Designing a Small Helical Binder for a Domibacillus Esterase

A surface crowded with lysine and arginine poses a particular chemical problem. These side chains end in positive charges, but they carry them on long, flexible hydrocarbon stems, and water already solvates the tips well. A binder can pair with the charge, lie against the stem, or reach past both to the backbone and the scattered nonpolar residues. Our site is such a surface, on an esterase from Domibacillus, and the binder is a 94-residue miniprotein.

The target sequence, possibly one domain of the enzyme, is: MTNKEVKSEVPPNFKELKKSADRKSNWRGRLDAVEELGQSKSESTIKLLKRIMATDTVFKVQDAAYRELKKWGEDVSQPPKKKGDAIKDVSKILLRIKKSLPKDHTFDEFEEKLKKMRLDVYDTYEGEKGAEFGKWLKETWESLRAK

The starting design is: SFSEFEREIIREAFYLAAELMEIKLEEAESLEELKEEIEDVLKEFKEYLKQANLLDPEIERILAQALRDVRKAVKKEDVKKAIKKFKKAFREYL

Computed backbone of the complex, before any changes:
Amino acid sequence: MTNKEVKSEVPPNFKELKKSADRKSNWRGRLDAVEELGQSKSESTIKLLKRIMATDTVFKVQDAAYRELKKWGEDVSQPPKKKGDAIKDVSKILLRIKKSLPKDHTFDEFEEKLKKMRLDVYDTYEGEKGAEFGKWLKETWESLRAK
Amino acid sequence: SFSEFEREIIREAFYLAAELMEIKLEEAESLEELKEEIEDVLKEFKEYLKQANLLDPEIERILAQALRDVRKAVKKEDVKKAIKKFKKAFREYL
């Protein structure tokens, strides 16, 4: 196998792709990086995609890494789709943020505080919930027992 | 000084950054790559804390020392020692 599909070299922008793939605040950027990494099979890109498949908090990103690895013939199993708790104890985290605000705060203030203090949690649930994220976050905030 | 809630956020961010630095130490194929990636982790950790208003002068001093130690490194073992020193200093801060 000597064509460009079997490359021994990393892509020229590999440093930028690794940085995007490691950014916990931008699941879309991680997804784009995974898909671009999938264009250049190498020892380094295989290793990086295996780590992303195993560890990313957003299933879409994990699954994209899996698909690129399978395309290359790697012996990997599809990661299980996450149910409910993409981040352990997310309800406790959100409650602590709600409690850190005045009792009469608005949802917008809660959302801004969450983004400021735990952008990684915000990003993970935006990626996991998709179109339902805004509704889920507001309903969760309303249901939290603050006081 | 920071509340218990704020300290928990700082502690969690530190553990995530420390874990990523260990991954970079294992994955890097050259000293140049390792130094750049560790600097990026430290800078992103600092920026996260700054945006959350969790960056005080003592944290800044610890981070500045770690960046200096990494930049001066001439071999991978120097970077490993810098990471160890950084982690020790930050744990003592916490």
């Amino acid at each position: 196998m000597t064509n460009k599909e079997v490359k021994s070299e990393v892509p020229p922008n590999f440093k930028e792709l690794k940085k995007s793939a490691d950014r916990k605040s931008n699941w879309r950027g991680r997804l784009d990086a995974v898909e671009e990494l999938g264009q250049s099979k190498s020892e380094s890109t295989i290793k990086l995609l295996k780590r992303i498949m195993a560890t990313d908090t957003v299933f879409k990103v994990q699954d994209a890494a899996y698909r690129e690895l399978k395309k290359w013939g790697e012996d990997v199993s599809q990661p299980p789709k996450k149910k409910g708790d993409a981040i352990k104890d997310v309800s406790k985290i959100l409650l602590r943020i709600k409690k850190s605000l005045p009792k009469d705060h608005t949802f917008d203030e809660f959302e801004e505080k969450l983004k400021k203090m735990r952008l990684d949690v915000y990003d993970t649930y935006e990626g996991e919930k998709g179109a339902e994220f805004g509704k889920w976050l507001k309903e969760t905030w309303e249901s939290l027992r603050a006081k | 000084s920071f509340s218990e809630f704020e300290r928990e956020i700082i502690r969690e961010a530190f553990y995530l950054a420390a874990e990523l630095m260990e991954i970079k130490l294992e994955e890097a194929e050259s000293l140049e790559e390792l130094k750049e990636e560790i600097e990026d982790v430290l800078k992103e950790f600092k920026e996260y804390l700054k945006q959350a208003n969790l960056l005080d002068p003592e944290i800044e001093r610890i981070l500045a020392q770690a960046l200096r130690d990494v930049r001066k490194a001439v071999k991978k073992e120097d970077v490993k020692k810098a990471i160890k020193k950084f982690k020790k200093a930050f744990r003592e801060y916490l």

All structures and outcomes here are computed predictions, and none has been checked by experiment. Each mutant is made from the running best and compared with it.

We begin in the binder's second helix with tyrosine 48 to phenylalanine, which is computed to be favorable. The tyrosine hydrogen-bonds to the backbone of the target's Met117, whereas the phenylalanine rests against that residue, as the binder's Phe5 now does too. Methionine is a good partner for an aromatic ring, and nonpolar contact seems worth more here than the hydroxyl's bond. Phe48 is carried forward.

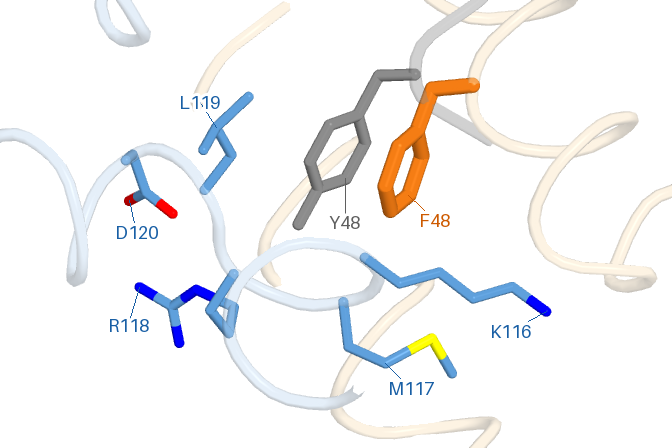
Tyrosine 48 to phenylalanine beside target Met117 and its neighbors, with the old side chain gray, the new one orange and target residues blue. Throughout, dashed lines are the polar contacts of just the one model drawn; only those that persist from model to model count as bonds in the text.

Alanine 13 to asparagine, in the first helix, together with glutamate 29 to phenylalanine, in the following loop, scores far below the running best. Asn13 only grazes the target's Met117, and Phe29 trades a hydrogen bond to the target's Ser44 for simple contact. The binder's Phe48 also loses Met117. That loss may matter, but we cannot assign it to either replacement, and both are dropped.

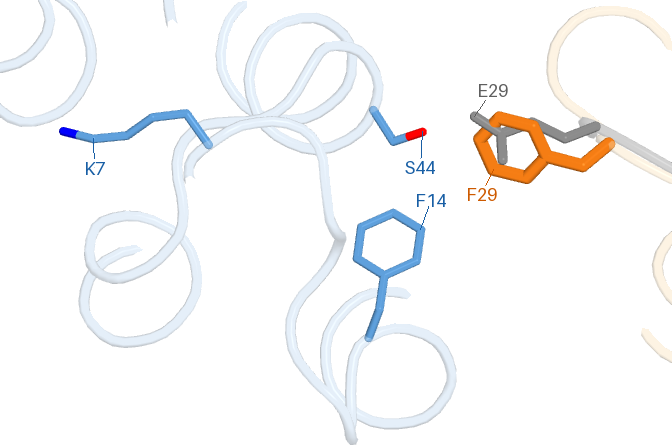
Glutamate 29 to phenylalanine, with target Lys7, Phe14 and Ser44.

A mutant combining glutamate 12 to aspartate, glutamate 26 to tyrosine, glutamate 29 to serine and glutamate 36 to aspartate is computed to be unfavorable. Asp12 forms a salt bridge with the target's Arg118, and Asp36 keeps one with its Lys15, but both lose the close packing of the longer glutamates. Ser29 lets go of the target's Ser44, and Tyr26 hardly reaches its Lys47. Charge pairing may not make up for lost surface, and the running best stands.

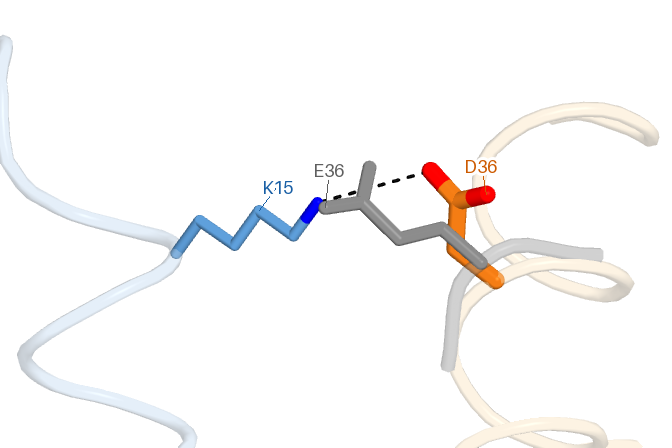
Glutamate 36 to aspartate, with target Lys15.

Next come glutamate 27 to threonine and glutamine 51 to arginine, and the pair scores far below the running best. The prediction no longer places the binder reliably, so there are no new contacts to read. Beforehand, the binder's Glu27 lies along the target's Arg51 and pairs with its charge, while the binder's Gln51 only brushes the target's Lys116. Losing that salt bridge is a plausible cause, though unproven. Neither replacement is kept.

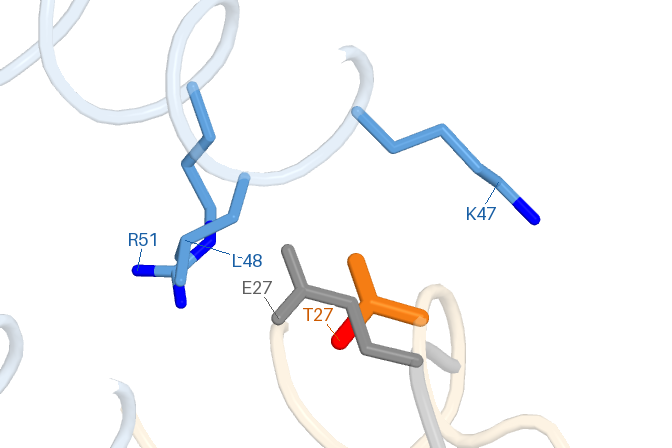
Glutamate 27 to threonine, with target Lys47, Leu48 and Arg51.

Glutamate 12 to glycine with glutamate 37 to aspartate is computed to be strongly unfavorable. Asp37 preserves the salt bridge to the target's Lys18, but Gly12 has no side chain to lay against the target's Arg118, and glycine tends to destabilize helices. Position 12 is therefore the likelier culprit, although salt bridges to the target's Lys19 also rearrange. We discard the pair.

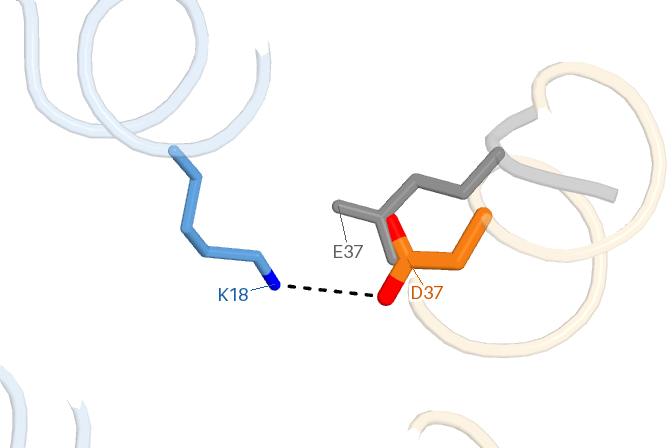
Glutamate 37 to aspartate, with target Lys18.

With lysine 24 to threonine and glutamate 27 to aspartate, the design scores far below the running best and has no dependable binding mode. In the parent, these first-helix residues form salt bridges with the target's Asp22 and Arg51, respectively. Threonine removes one charge, and aspartate holds the other on a shorter arm, so both pairings may suffer. The parent is retained.

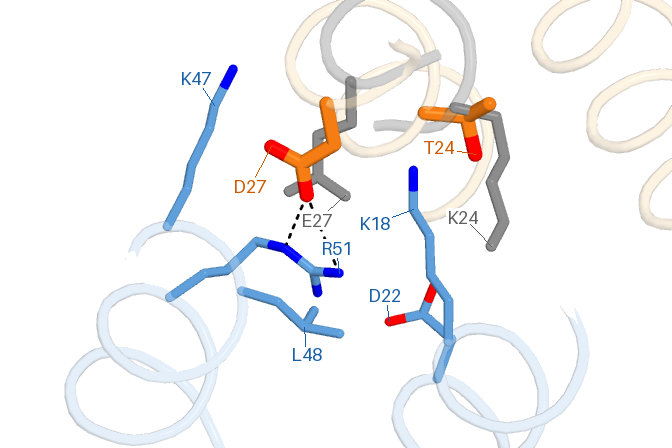
Glutamate 27 to aspartate and lysine 24 to threonine, with target Lys18, Asp22, Lys47 and Arg51.

The next mutant carries glutamate 4 to methionine, glutamate 8 to phenylalanine, lysine 24 to tryptophan and alanine 52 to tyrosine, and is computed to be strongly unfavorable. Its placement is too uncertain to interpret. It removes the charges that pair Glu8 with the target's Arg96 and Lys24 with the target's Asp22, and adds bulk at positions 4 and 52, which only skim the surface. Lost pairing or crowding could be responsible, and nothing is carried forward.

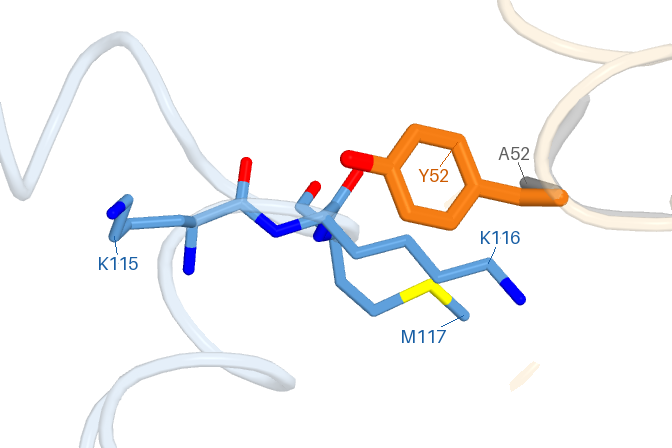
Alanine 52 to tyrosine, laid onto the earlier design's pose, with target Lys115, Lys116 and Met117.

Isoleucine 9 to valine plus asparagine 53 to glutamate scores above the running best. In the first helix, the smaller Val9 stays against the target's Met117 but gives up Arg118. In the loop after the second helix, Glu53 turns a glancing contact with the target's Lys116 into a salt bridge. That pairing is an attractive explanation, though the replacements are not tested apart. Both are adopted.

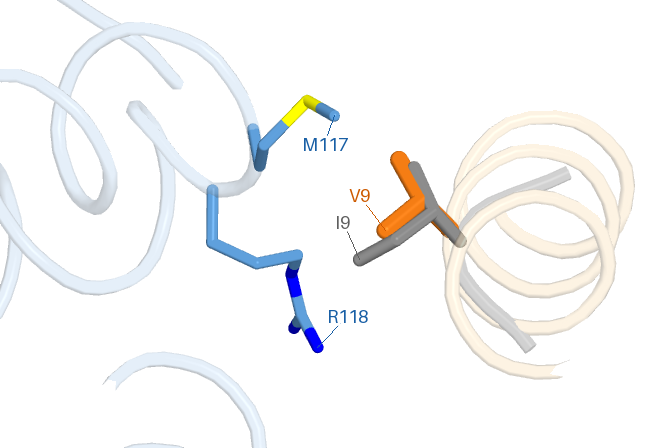
Isoleucine 9 to valine, with target Met117 and Arg118.

Glutamate 29 to phenylalanine now returns alongside glutamate 37 to aspartate, and the combination is computed to be favorable. Glu29 scarcely meets the target's Ser44 in this parent, whereas the ring settles against Glu43, Ser44 and Lys47, a broader footing than it found before. Asp37 maintains the salt bridge to the target's Lys18. Each replacement has appeared in a much poorer mutant, so companions and background evidently matter. This becomes the running best.

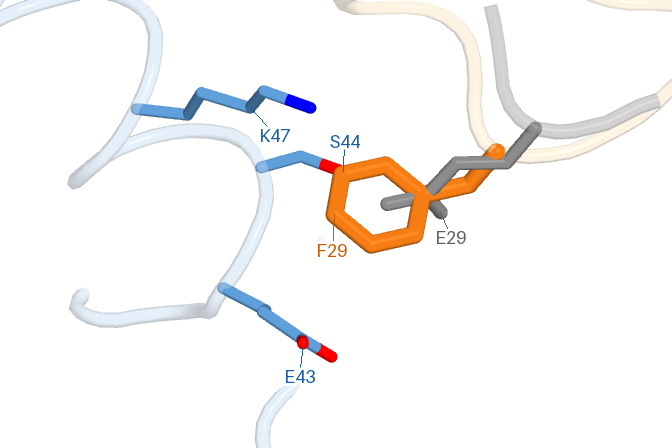
Glutamate 29 to phenylalanine, with target Glu43, Ser44 and Lys47.

Phenylalanine 5 to tryptophan, glutamate 8 to glutamine, glutamate 36 to tyrosine and aspartate 40 to glutamate together score far below the running best. No reliable complex emerges. Phe5 had nestled among the target's Arg96, Ile97, Ser100 and Met117, where tryptophan may be too large, and glutamine cannot sustain the salt bridge from Glu8 to Arg96. The contacts of positions 36 and 40 with the target's Lys15 and Lys19 may also be disturbed. All four are set aside.

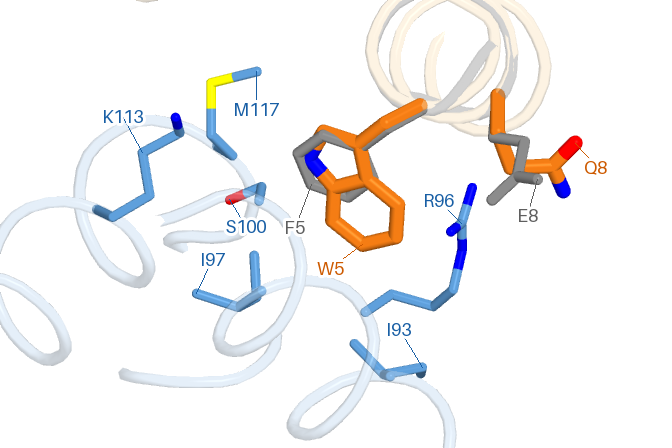
Phenylalanine 5 to tryptophan and glutamate 8 to glutamine, laid onto the earlier design's pose, with target Arg96, Ile97, Ser100 and Met117.

A mutant with glutamate 12 to lysine, leucine 16 to lysine, leucine 20 to histidine and leucine 54 to tryptophan is computed to be strongly unfavorable. Lys16 gains a salt bridge to the target's Asp120, but both new lysines sit near the target's Arg118, where repulsion is likely. His20 and Trp54 retain the leucines' contacts with the target's Asp22 and Met117, respectively, while the binder's Phe48 slips off Met117. The running best is unchanged.

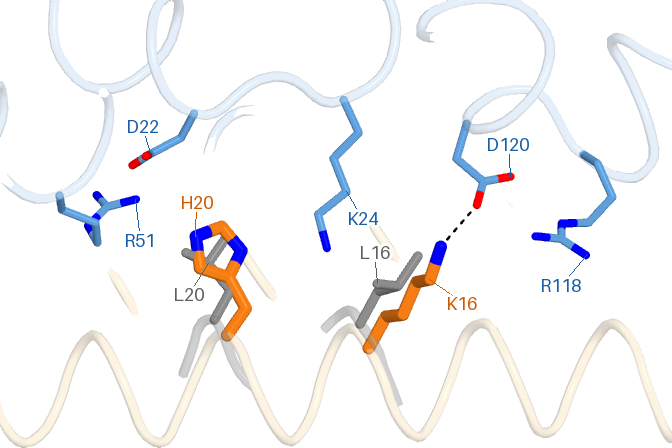
Leucine 16 to lysine and leucine 20 to histidine, with target Asp22, Arg118 and Asp120.

Alanine 13 to asparagine, aspartate 40 to asparagine, lysine 50 to valine and glutamine 51 to arginine jointly score above the running best. This time Asn13 hydrogen-bonds to the backbone of the target's Met117. The binder's Arg51 goes well beyond the glutamine's light touch, bonding to the backbone of the target's Lys115 and Lys116 and lying against Lys116 and Leu119. Asn40 still meets the target's Lys19, and position 50 remains out of contact. The backbone bonds plausibly help, and the earlier setback with arginine may owe more to its companion, Thr27. We keep all four.

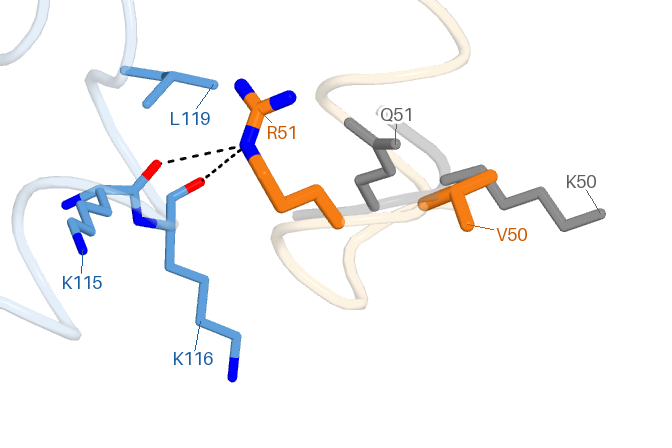
Glutamine 51 to arginine and lysine 50 to valine, with target Lys115, Lys116 and Leu119.

Lysine 24 to glutamine with phenylalanine 90 to isoleucine scores about level with the running best. Gln24 replaces the salt bridge to the target's Asp22 with a hydrogen bond and removes a positive charge near the target's Arg51, effects that may cancel. Position 90, in the fourth helix, makes no lasting target contact either way. The pair is not adopted.

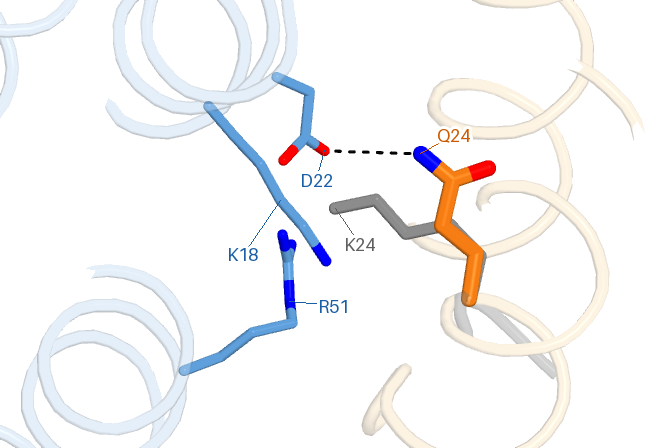
Lysine 24 to glutamine, with target Lys18, Asp22 and Arg51.

Isoleucine 23 to glutamate, made alone in the first helix, is computed to be unfavorable. The isoleucine lies against the target's Arg51, but the glutamate makes no lasting contact, despite its complementary charge. This position apparently needs nonpolar surface to set against the arginine, so Ile23 stays.

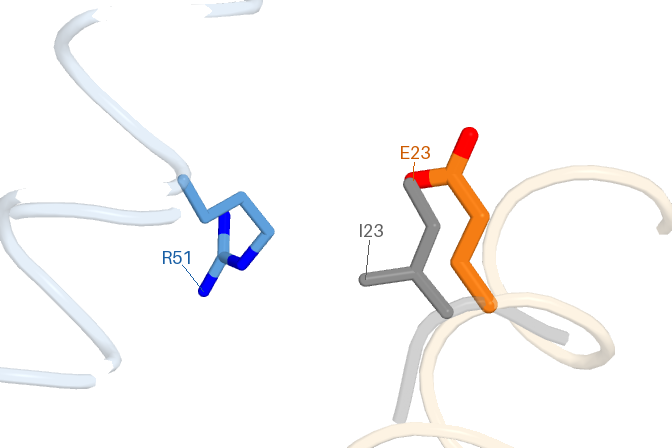
Isoleucine 23 to glutamate, with target Arg51.

Leucine 16 to isoleucine with glutamate 19 to lysine is computed to be roughly neutral. Ile16 exchanges faint contacts with the target's Arg118 and Asp120 for packing against the target's Lys24, and position 19 stays clear of the target. Neither first-helix replacement is kept.

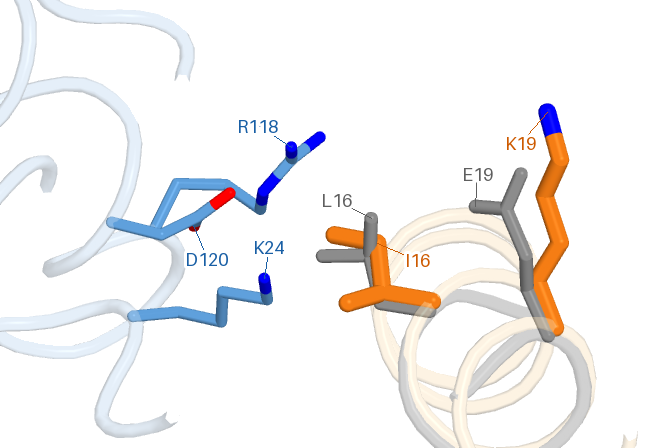
Leucine 16 to isoleucine and glutamate 19 to lysine, with target Lys24, Arg118 and Asp120.

The overall best carries Val9, Asn13, Phe29, Asp37, Asn40, Phe48, Val50, Arg51 and Glu53. It scores far above the starting design, and its interface is predicted with confidence.

Its sequence is: SFSEFEREVIRENFYLAAELMEIKLEEAFSLEELKEDIENVLKEFKEFLVRAELLDPEIERILAQALRDVRKAVKKEDVKKAIKKFKKAFREYL

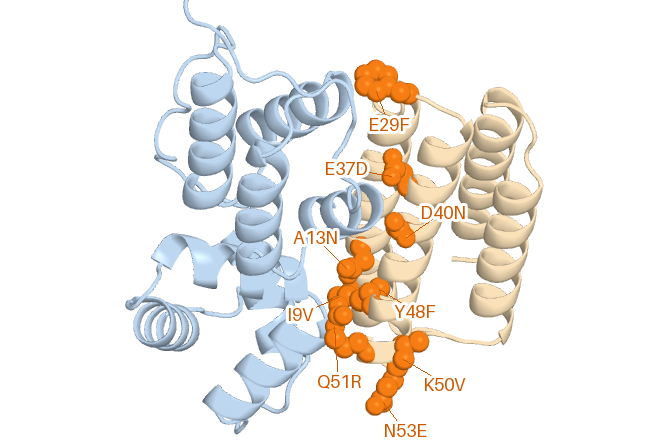
The final complex, with the target pale blue, the binder pale orange and side chains that differ from the start as orange spheres.

The predictions favor a nonpolar cluster around the target's Met117, formed by the binder's Phe5, Val9, Phe48 and Ala52, with Asn13 and Arg51 bonding to nearby target backbone. At the other end of the site, they favor the binder's Ile23 against the target's Arg51 and a ring at binder position 29 over the target's Glu43, Ser44 and Lys47. Only the preferences at positions 23 and 48 rest on single replacements.

Around these contacts, the favored design pairs acids with the target's bases: Glu8 and Glu12 with Arg96, Glu12 also with Arg118, Glu27 with Arg51, Glu33 and Asp37 with Lys18, Glu47 with Arg23, and Glu53 with Lys116. Binder position 24 accepts lysine or glutamine facing the target's Asp22. The predictions argue against combinations that shorten or neutralize the glutamates at 8, 12 and 27, enlarge Phe5, or bring lysines near the target's Arg118, and against putting an acid where Ile23 supplies nonpolar contact.